# Nanobody substitutions against pyruvate carboxylase subunit B

The target is pyruvate carboxylase subunit B from *Geoglobus acetivorans*, possibly just one domain of it.

Target sequence: MSVYHDLKKSLEKYFEDVREGGFSYKRIEWELDNLIYPYIGNFLATGDISRDEARELFRYCEERLKEFREDL

Starting nanobody, numbered sequentially: QVQLVESGGGVVQTGDSLMLSCTVSGHIFSTNDMGWFRQTPRKQREFVAAIAAKGGRMIYGNSVKGRFTVSRDNAKNMVYLRMNSLKPEDTAVYFCAVMREINVNFLRPSAYDYWGQGTQVTVSS

Backbone model:
């Protein structure tokens, strides 16, 4: 199974969990920017995912984050 | 088959330093991300730090950033947590843990498949 698919599967679980946990937009945004994006970026830097794959993962996260915006 | 054993806990004073060690046995270590968590009675385990297998990236929880340092020695199958400037609020049982698979949810205990028994750290005021 590819690193991209493992990352994507775990991101789907992340957003499921934060939705169930009632996390705020700001908390999720902070976790993405400071924790999750650097973790994904490590796999880009090592060559385990392509630039296009990283871009798709980041785009997925930004689209999911918008769903929490009403909490502002 | 995978066993994790923490050591190095104890009773220390506010402002002291302490280093925890985690020995990992079994056939999965150098390729797996590792984390440290802590827990007080009746609370969920709190994320402390993680260290990636690839690239060696270190990630810290906000309450410990700047004071704690995580590191690993793959040749010795050891993970370390150096804790500086300890506060009474750091009093907890500290656990090391390992992920079987790549997982962005490293802040969550549910992402970790194997856990040690924990080591107690008590910081006196």
């Amino acid at each position: 199974m590819s690193v991209y698919h493992d990352l994507k599967k775990s991101l789907e679980k992340y957003f499921e969990d934060v939705r169930e946990g009632g996390f705020s937009y700001k908390r999720i945004e902070w976790e993405l920017d400071n924790l999750i994006y650097p973790y994904i970026g490590n796999f880009l830097a090592t060559g385990d995912i392509s630039r296009d794959e990283a871009r798709e993962l980041f785009r997925y996260c930004e689209e999911r984050l918008k769903e929490f915006r009403e909490d502002l | 088959q995978v066993q994790l054993v923490e050591s190095g806990g104890g009773v220390v004073q506010t402002g002291d330093s302490l280093m925890l060690s985690c020995t990992v046995s079994g056939h999965i270590f150098s390729t797996n991300d590792m984390g440290w968590f802590r827990q007080t009675p009746r609370k969920q385990r709190e994320f402390v730090a993680a260290i990636a297998a690839k690239g060696g990236r270190m990630i810290y929880g906000n309450s410990v950033k700047g004071r704690f340092t995580v590191s690993r020695d793959n040749a010795k199958n050891m993970v370390y947590l150096r804790m500086n400037s300890l506060k009474p609020e750091d009093t907890a049982v500290y656990f090391c843990a390992v992920m079987r698979e790549i997982n962005v949810n490293f802040l969550r205990p549910s992402a970790y498949d194997y856990w040690g028994q924990g080591t107690q750290v008590t910081v006196s005021s």

All structures and outcomes here come from computed predictions, not from measurements of binding.

## N105->W + F106->K + R108->Y

In the binder's CDR3, N105 hydrogen-bonds to the backbone of target S10 and packs against Y14. F106 rests on target L35 and Y39, while R108 touches F23 and forms a salt bridge with E31, near the like-charged R27. What happens when all three change?

The mutant is predicted to be severely damaging. It has no reliable docked position, and the blame cannot be divided among the substitutions.

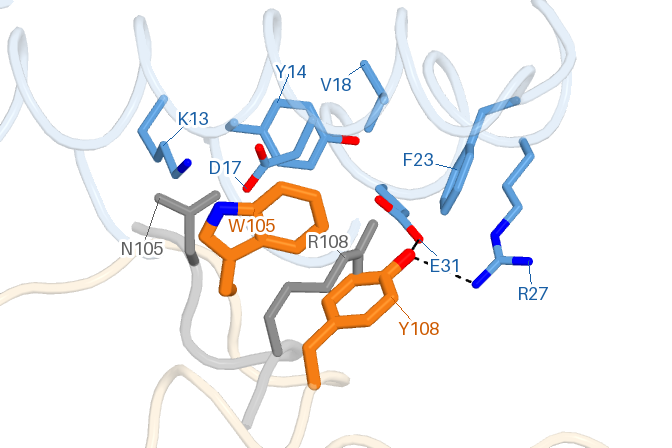
N105->W and R108->Y near target Y14, F23 and E31, with old side chains gray, new ones orange and target residues blue. In every panel, a dashed line is a polar contact in that particular model; the description keeps to bonds found in a majority of the models.

## N105->F

Can phenylalanine alone replace the binder asparagine that contacts target S10 and Y14?

The predicted effect is strongly negative, and the model finds no convincing binding mode. Phenylalanine has no side-chain hydrogen-bonding group, which may matter here.

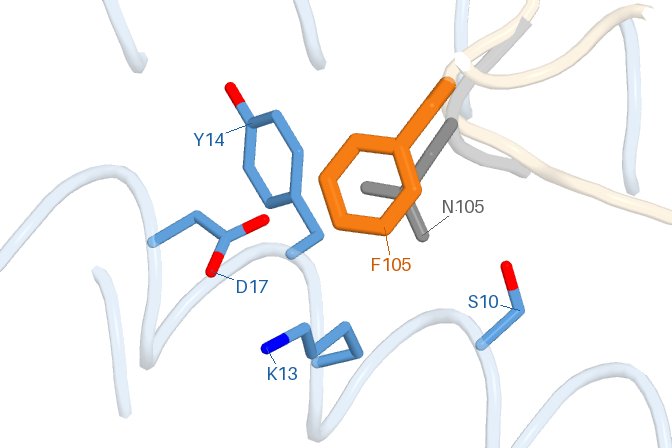
N105->F beside target S10, K13 and Y14.

## N105->Y

How does tyrosine, a ring with a hydroxyl, fare at the same spot by target S10 and Y14?

It too underperforms badly in silico, with no dependable pose. The site probably favors a compact amide, since a hydroxyl at the end of a long ring is poorly placed to reproduce asparagine's bond.

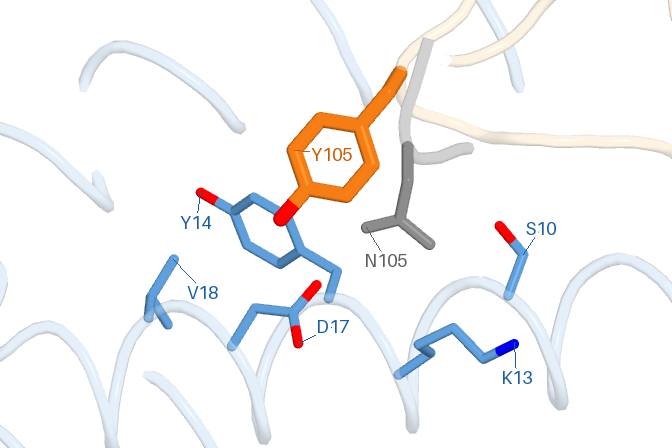
N105->Y beside target S10, Y14 and D17.

## G55->Q + R57->F + R108->D

In CDR2, binder G55 grazes target N42 and T46, and R57 lies against P38. What follows from changing both while reversing the charge of R108, the partner of target E31?

The combination is predicted to be neutral, so the starting design remains the incumbent. F57 covers target P38, Y39 and N42, Q55 makes only glancing contact, and D108 makes none that lasts. Binder V104 gains target Y14, but the hydrogen bonds from binder N103 and N105 disappear. Gains and losses may cancel.

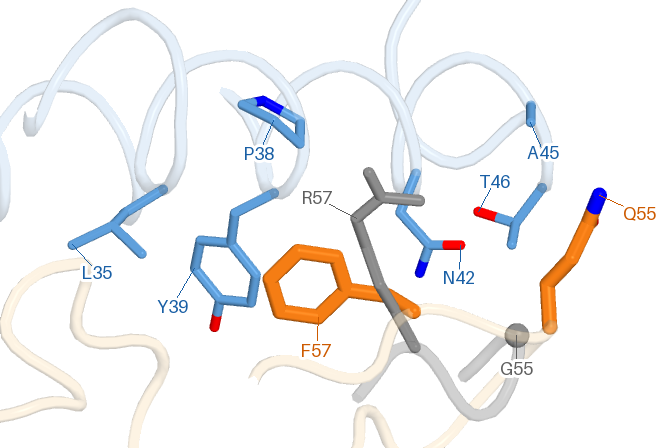
R57->F and G55->Q near target P38, Y39, N42 and T46.

## I102->W + F106->I + R108->Y

Binder I102, in CDR3, sits among target V3, L7, Y39 and F43. Can it grow while F106, on target L35 and Y39, shrinks and R108, by target F23 and E31, turns aromatic?

This mutant is predicted to destabilize the complex greatly. No trustworthy pose emerges, and no single substitution can be held responsible.

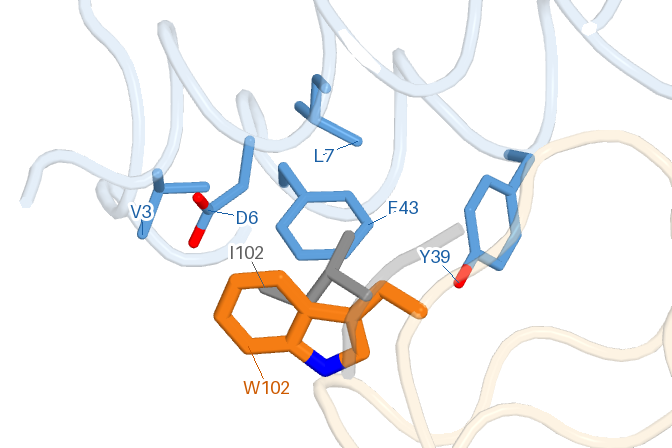
I102->W among target V3, L7, Y39 and F43.

## I102->F

What does a ring do by itself in the hydrophobic patch formed by target V3, L7, Y39 and F43?

The substitution is predicted to be highly deleterious, leaving the docking uncertain. Both side chains are hydrophobic, so shape is the likely issue: a broad, rigid ring may not fit where branched isoleucine does.

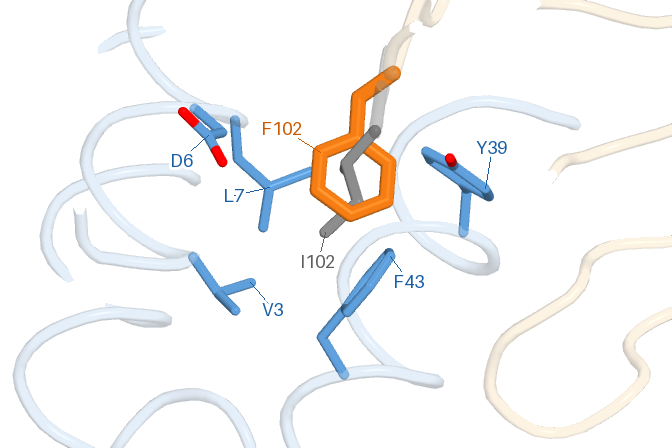
I102->F beside target V3, L7, Y39 and F43.

## R57->L

Binder R57 packs only against target P38. What if it becomes a shorter, uncharged leucine?

The predicted effect is strongly positive, and this mutant becomes the incumbent. L57 reaches target P38, Y39 and N42, although binder K54 stops packing on target D48. Arginine had no salt bridge here, and a nonpolar side chain probably suits the proline and tyrosine rings better. F57 made similar contacts earlier, but its accompanying substitutions obscure its effect.

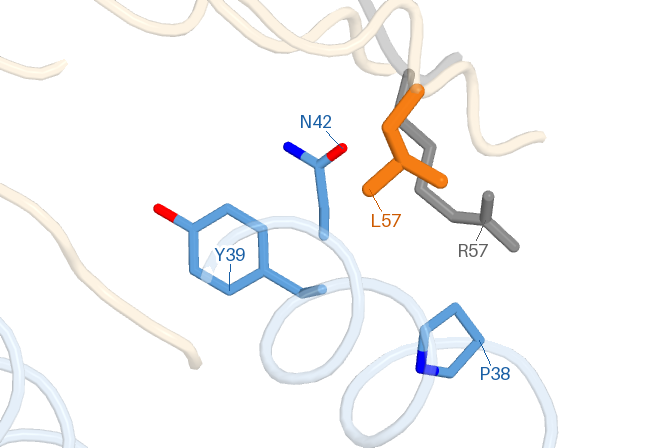
R57->L against target P38, Y39 and N42.

## V104->I + N105->G + R108->S

Binder V104 hydrogen-bonds through its backbone to target S10 and nestles among S10, L11, I36 and Y39. What comes of enlarging it while trimming N105, by target S10 and Y14, and R108, now resting on target F23?

The mutant falls far short of the incumbent in silico. I104 adds target I40, but G105 loses the hydrogen bond and Y14 packing, and S108 has no lasting contact. Binder N103 also switches its hydrogen bond from target Y39 to S10. Several changes could contribute.

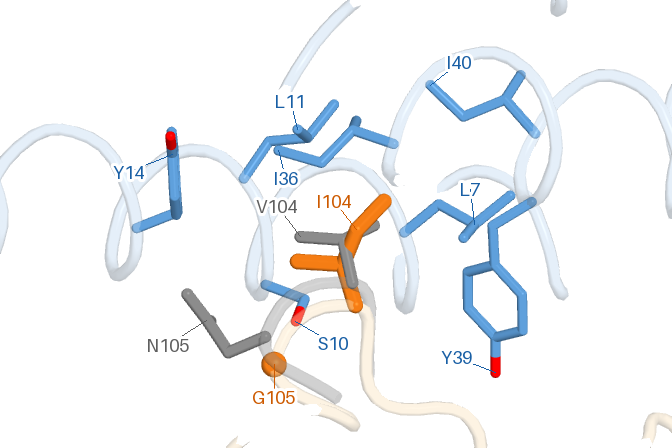
V104->I and N105->G near target S10, L11, Y14 and I40.

## K54->T

In CDR2, binder K54 forms a salt bridge with target D48, touches T46 and makes a backbone hydrogen bond to N42. Can threonine stand in?

The change is predicted to be very damaging. T54 keeps only the contact with target T46. A short, neutral side chain cannot pair with the aspartate's charge, which likely explains much of the loss.

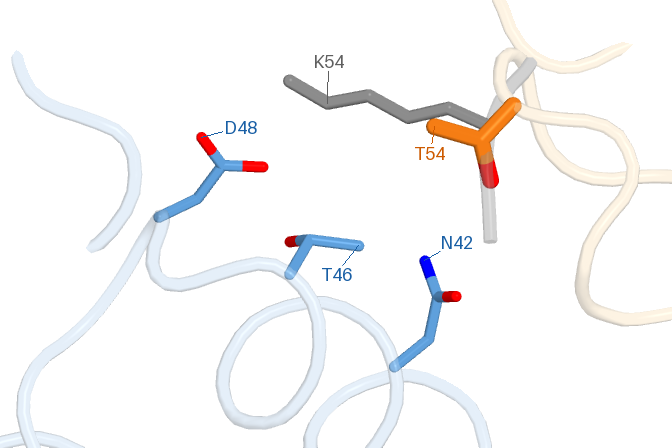
K54->T near target N42, T46 and D48.

## L57->G + F106->E + R108->K

Binder L57 covers target P38, Y39 and N42, F106 lies on L35 and Y39, and R108 touches F23. How does the complex respond to glycine, glutamate and lysine in their places?

The predicted effect is sharply negative, with no credible pose. Removing two hydrophobic side chains and placing a charge by target L35 are plausible causes, though none is tested alone.

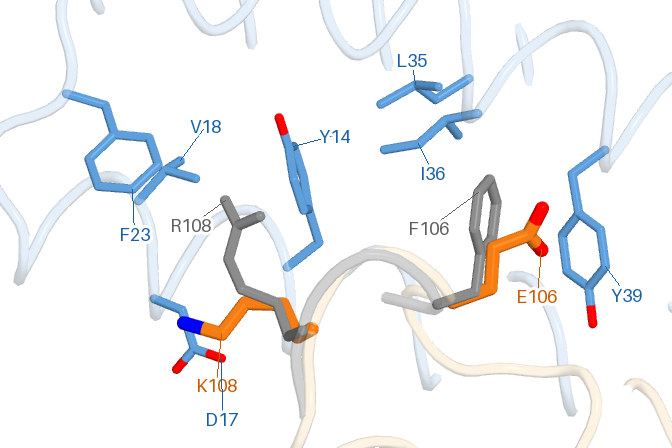
R108->K and F106->E, laid onto the earlier design's pose, near target F23, L35 and Y39.

## M99->E

Binder M99, in CDR3, only brushes target Y39. What does an acidic residue do here?

The substitution is predicted to be deleterious. E99 makes no persistent contact with the target. So small a contact change hardly explains the result, though the charge might disturb the loop.

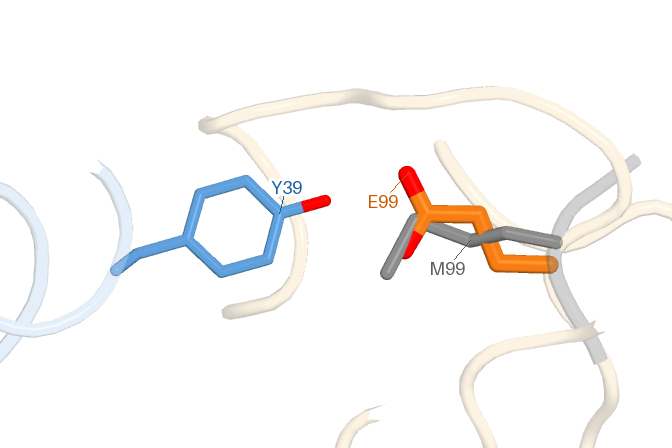
M99->E near target Y39.

## N103->S

Binder N103, also in CDR3, makes a backbone hydrogen bond to target Y39. What is the effect of a smaller polar side chain?

Serine is predicted to be beneficial and joins L57 in the new incumbent. S103 keeps the same bond, so the contacts do not explain the gain. Serine may simply suit the local loop shape.

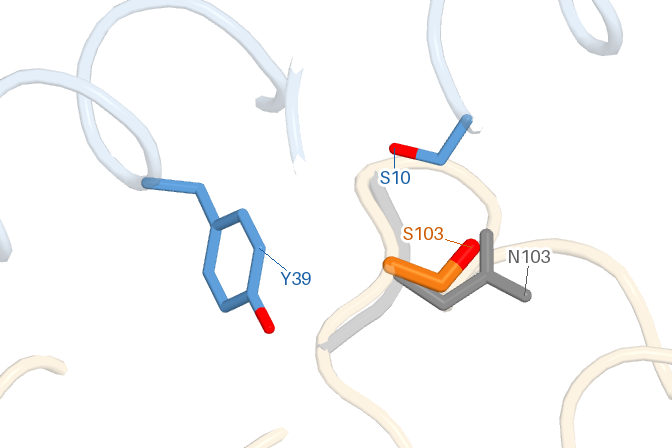
N103->S near target S10 and Y39.

## P109->A

Binder P109 lies in CDR3 without steady contact with the target. Does its rigid ring matter?

Alanine is predicted to be tolerated but brings no gain, so proline stays. A109 is likewise out of contact. Binder A52 picks up target Y39, while binder L57 and F106 lose target N42 and L35 respectively, shifts that apparently balance.

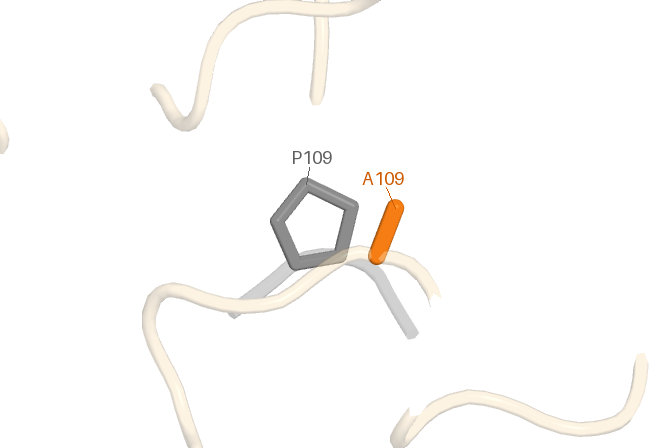
P109->A, with no target residue close enough to be drawn.

## R108->I

In the incumbent, binder R108 packs on target F23. What if it becomes isoleucine?

The predicted effect is negligible, and arginine is retained. I108 merely skims target D17, with small contact shifts in CDR2. Together with the neutral mutant containing D108, this suggests that position 108 contributes little.

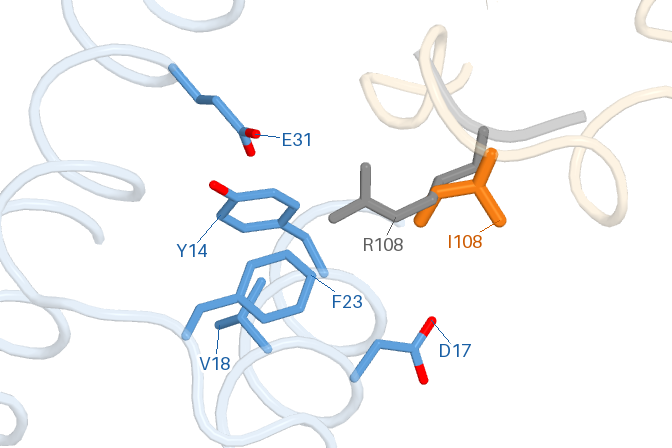
R108->I near target D17, F23 and E31.

## V104->I

Binder V104 fits among target S10, L11, I36 and Y39. What does one extra carbon do on its own?

It is predicted to destabilize the complex substantially. I104 keeps the backbone bond and packing and even adds target Y14, so lost contacts are not the explanation. The site may be sized for valine, and this substitution could have contributed to the earlier result with G105 and S108.

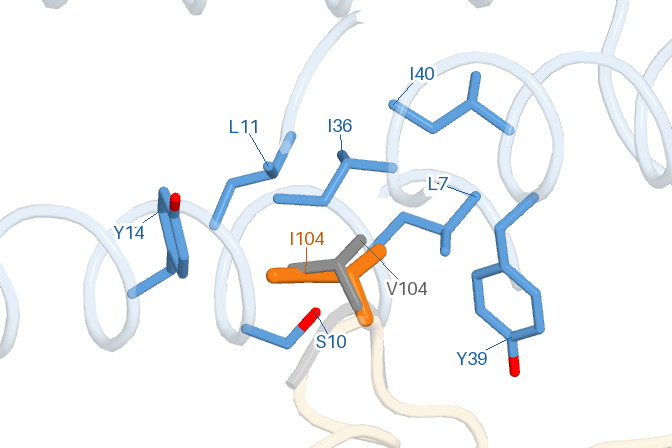
V104->I among target S10, L11, Y14, I36 and Y39.

## S103->M

Binder S103 holds the backbone hydrogen bond to target Y39. How does a long, nonpolar methionine compare?

It underperforms by a wide margin in silico. M103 only grazes target S10 and Y39, its backbone bond is gone, and binder N105 loses its bond to target S10. The side chain seems to influence how the neighboring loop sits.

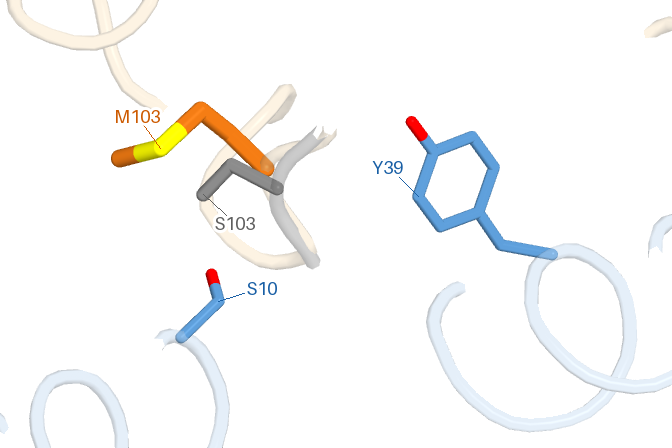
S103->M near target S10 and Y39.

## S103->A

What if binder S103, bonded to target Y39, stays small but gives up its hydroxyl?

Alanine is predicted to be strongly deleterious as well. The same hydrogen bonds vanish, and binder N105 also leaves target Y14. Bulk alone therefore cannot explain this position. Asparagine and serine both preserve the bonds, suggesting that a small polar side chain supports the loop's conformation.

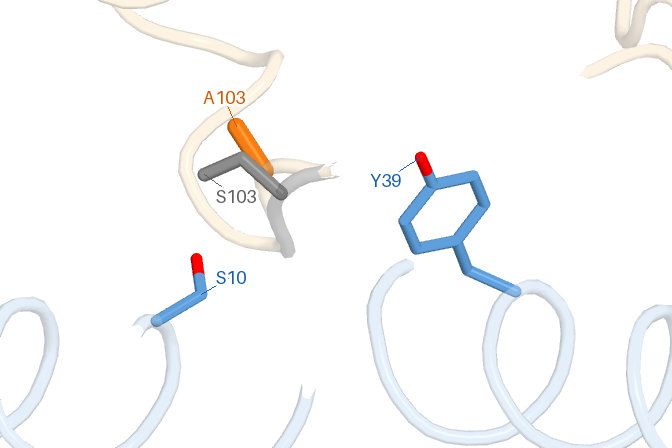
S103->A near target S10 and Y39.

## A52->P + K54->R + L107->Y

In CDR2, binder A52 brushes target N42, and K54 contacts N42, T46 and D48. In CDR3, L107 packs on target E31 and L35. What do proline, arginine and tyrosine do together?

The combination is predicted to be advantageous and becomes the incumbent. R54 keeps the salt bridge to target D48 and packs on F43, though its backbone bond to N42 is lost. Y107 hydrogen-bonds to target E31 and adds I36 to its packing, while P52 remains marginal.

Elsewhere, binder L57 trades packing on target Y39 and N42 for a backbone bond to N42, and binder I59 and V104 gain target P38 and I40 respectively. Arginine and tyrosine each combine a polar partner with a nonpolar surface, which may help, but no substitution can be credited individually.

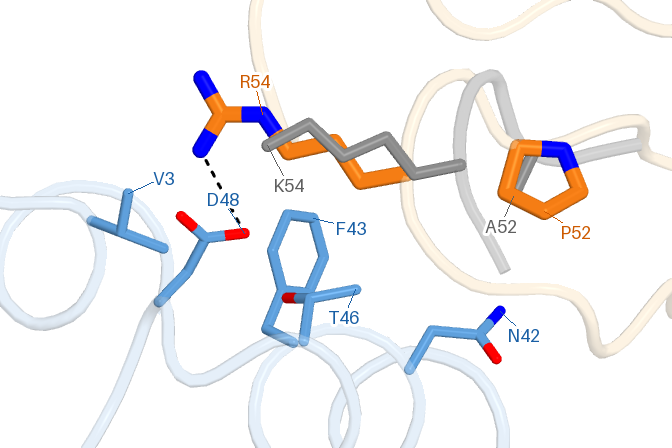
K54->R and A52->P near target N42, F43 and D48.

## G56->F + L57->G + I102->M

Binder G56 grazes target N42, L57 packs on P38 and bonds to N42, and I102 contacts V3, D6, L7, Y39 and F43. What happens when CDR2's bulk moves over by one position and residue 102 loses its branch?

The predicted effect is heavily negative, so the incumbent stands. F56 reaches target A45 and T46, but G57 loses P38 and M102 loses Y39. Binder V104 also leaves target I40, and N105 loses its bond to target S10. The new packing apparently cannot offset these losses, whose separate costs are unknown.

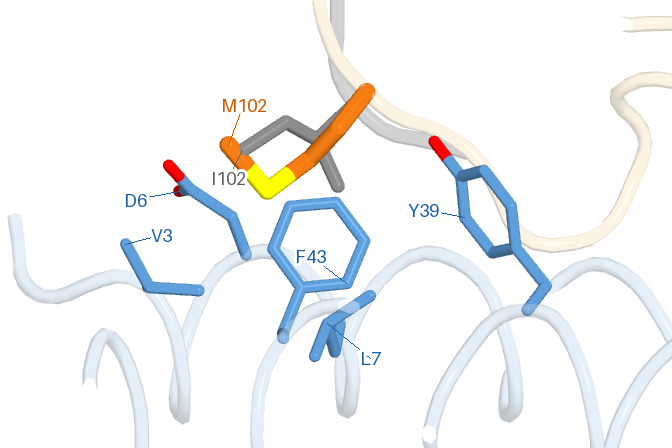
I102->M among target V3, D6, L7, Y39 and F43.

## The resulting design

The best design carries A52->P + K54->R + R57->L + N103->S + L107->Y. It far outperforms the starting nanobody in silico, and its interface is modelled with confidence.

Final sequence: QVQLVESGGGVVQTGDSLMLSCTVSGHIFSTNDMGWFRQTPRKQREFVAAIPARGGLMIYGNSVKGRFTVSRDNAKNMVYLRMNSLKPEDTAVYFCAVMREISVNFYRPSAYDYWGQGTQVTVSS

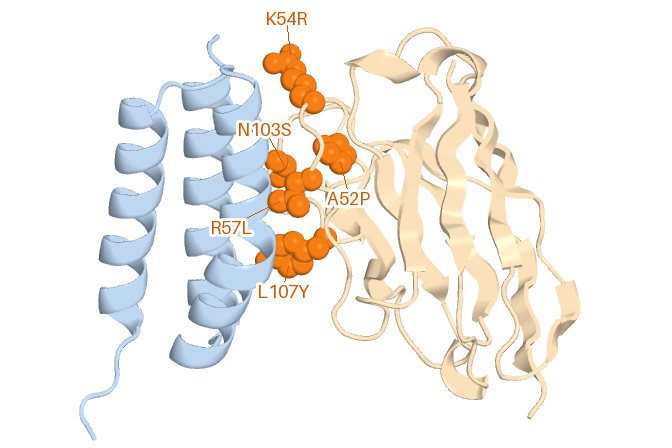
The whole final complex, with the target pale blue, the binder pale orange and side chains that differ from the start as orange spheres.

## What this target wants from a binder

The predictions favor a closely fitted CDR3 on the target's helices around S10, L35 and Y39. At binder position 102 they prefer isoleucine against target V3, L7, Y39 and F43, and at 104 valine against L11, I36 and I40. Position 103 appears to need a small polar residue, preferably serine, and 105 favors asparagine for its bond to the backbone of target S10.

Binder F106 covers target L35 and Y39, and Y107 offers both packing and a hydroxyl for target E31, although neither position is tested alone. Binder D33, I59 and N62 also contact the target but are never varied.

In CDR2, the predictions favor leucine at 57 against target P38 and a long, positively charged side chain at 54 for target D48. Binder positions 108 and 109 look more permissive, even though R108 pairs with target E31 in the final model.

They disfavor aromatic rings at binder positions 102 and 105, isoleucine at 104, nonpolar residues at 103, a short neutral residue at 54 and glutamate at 99. Here, a larger side chain or an added contact is no guarantee of better predicted binding.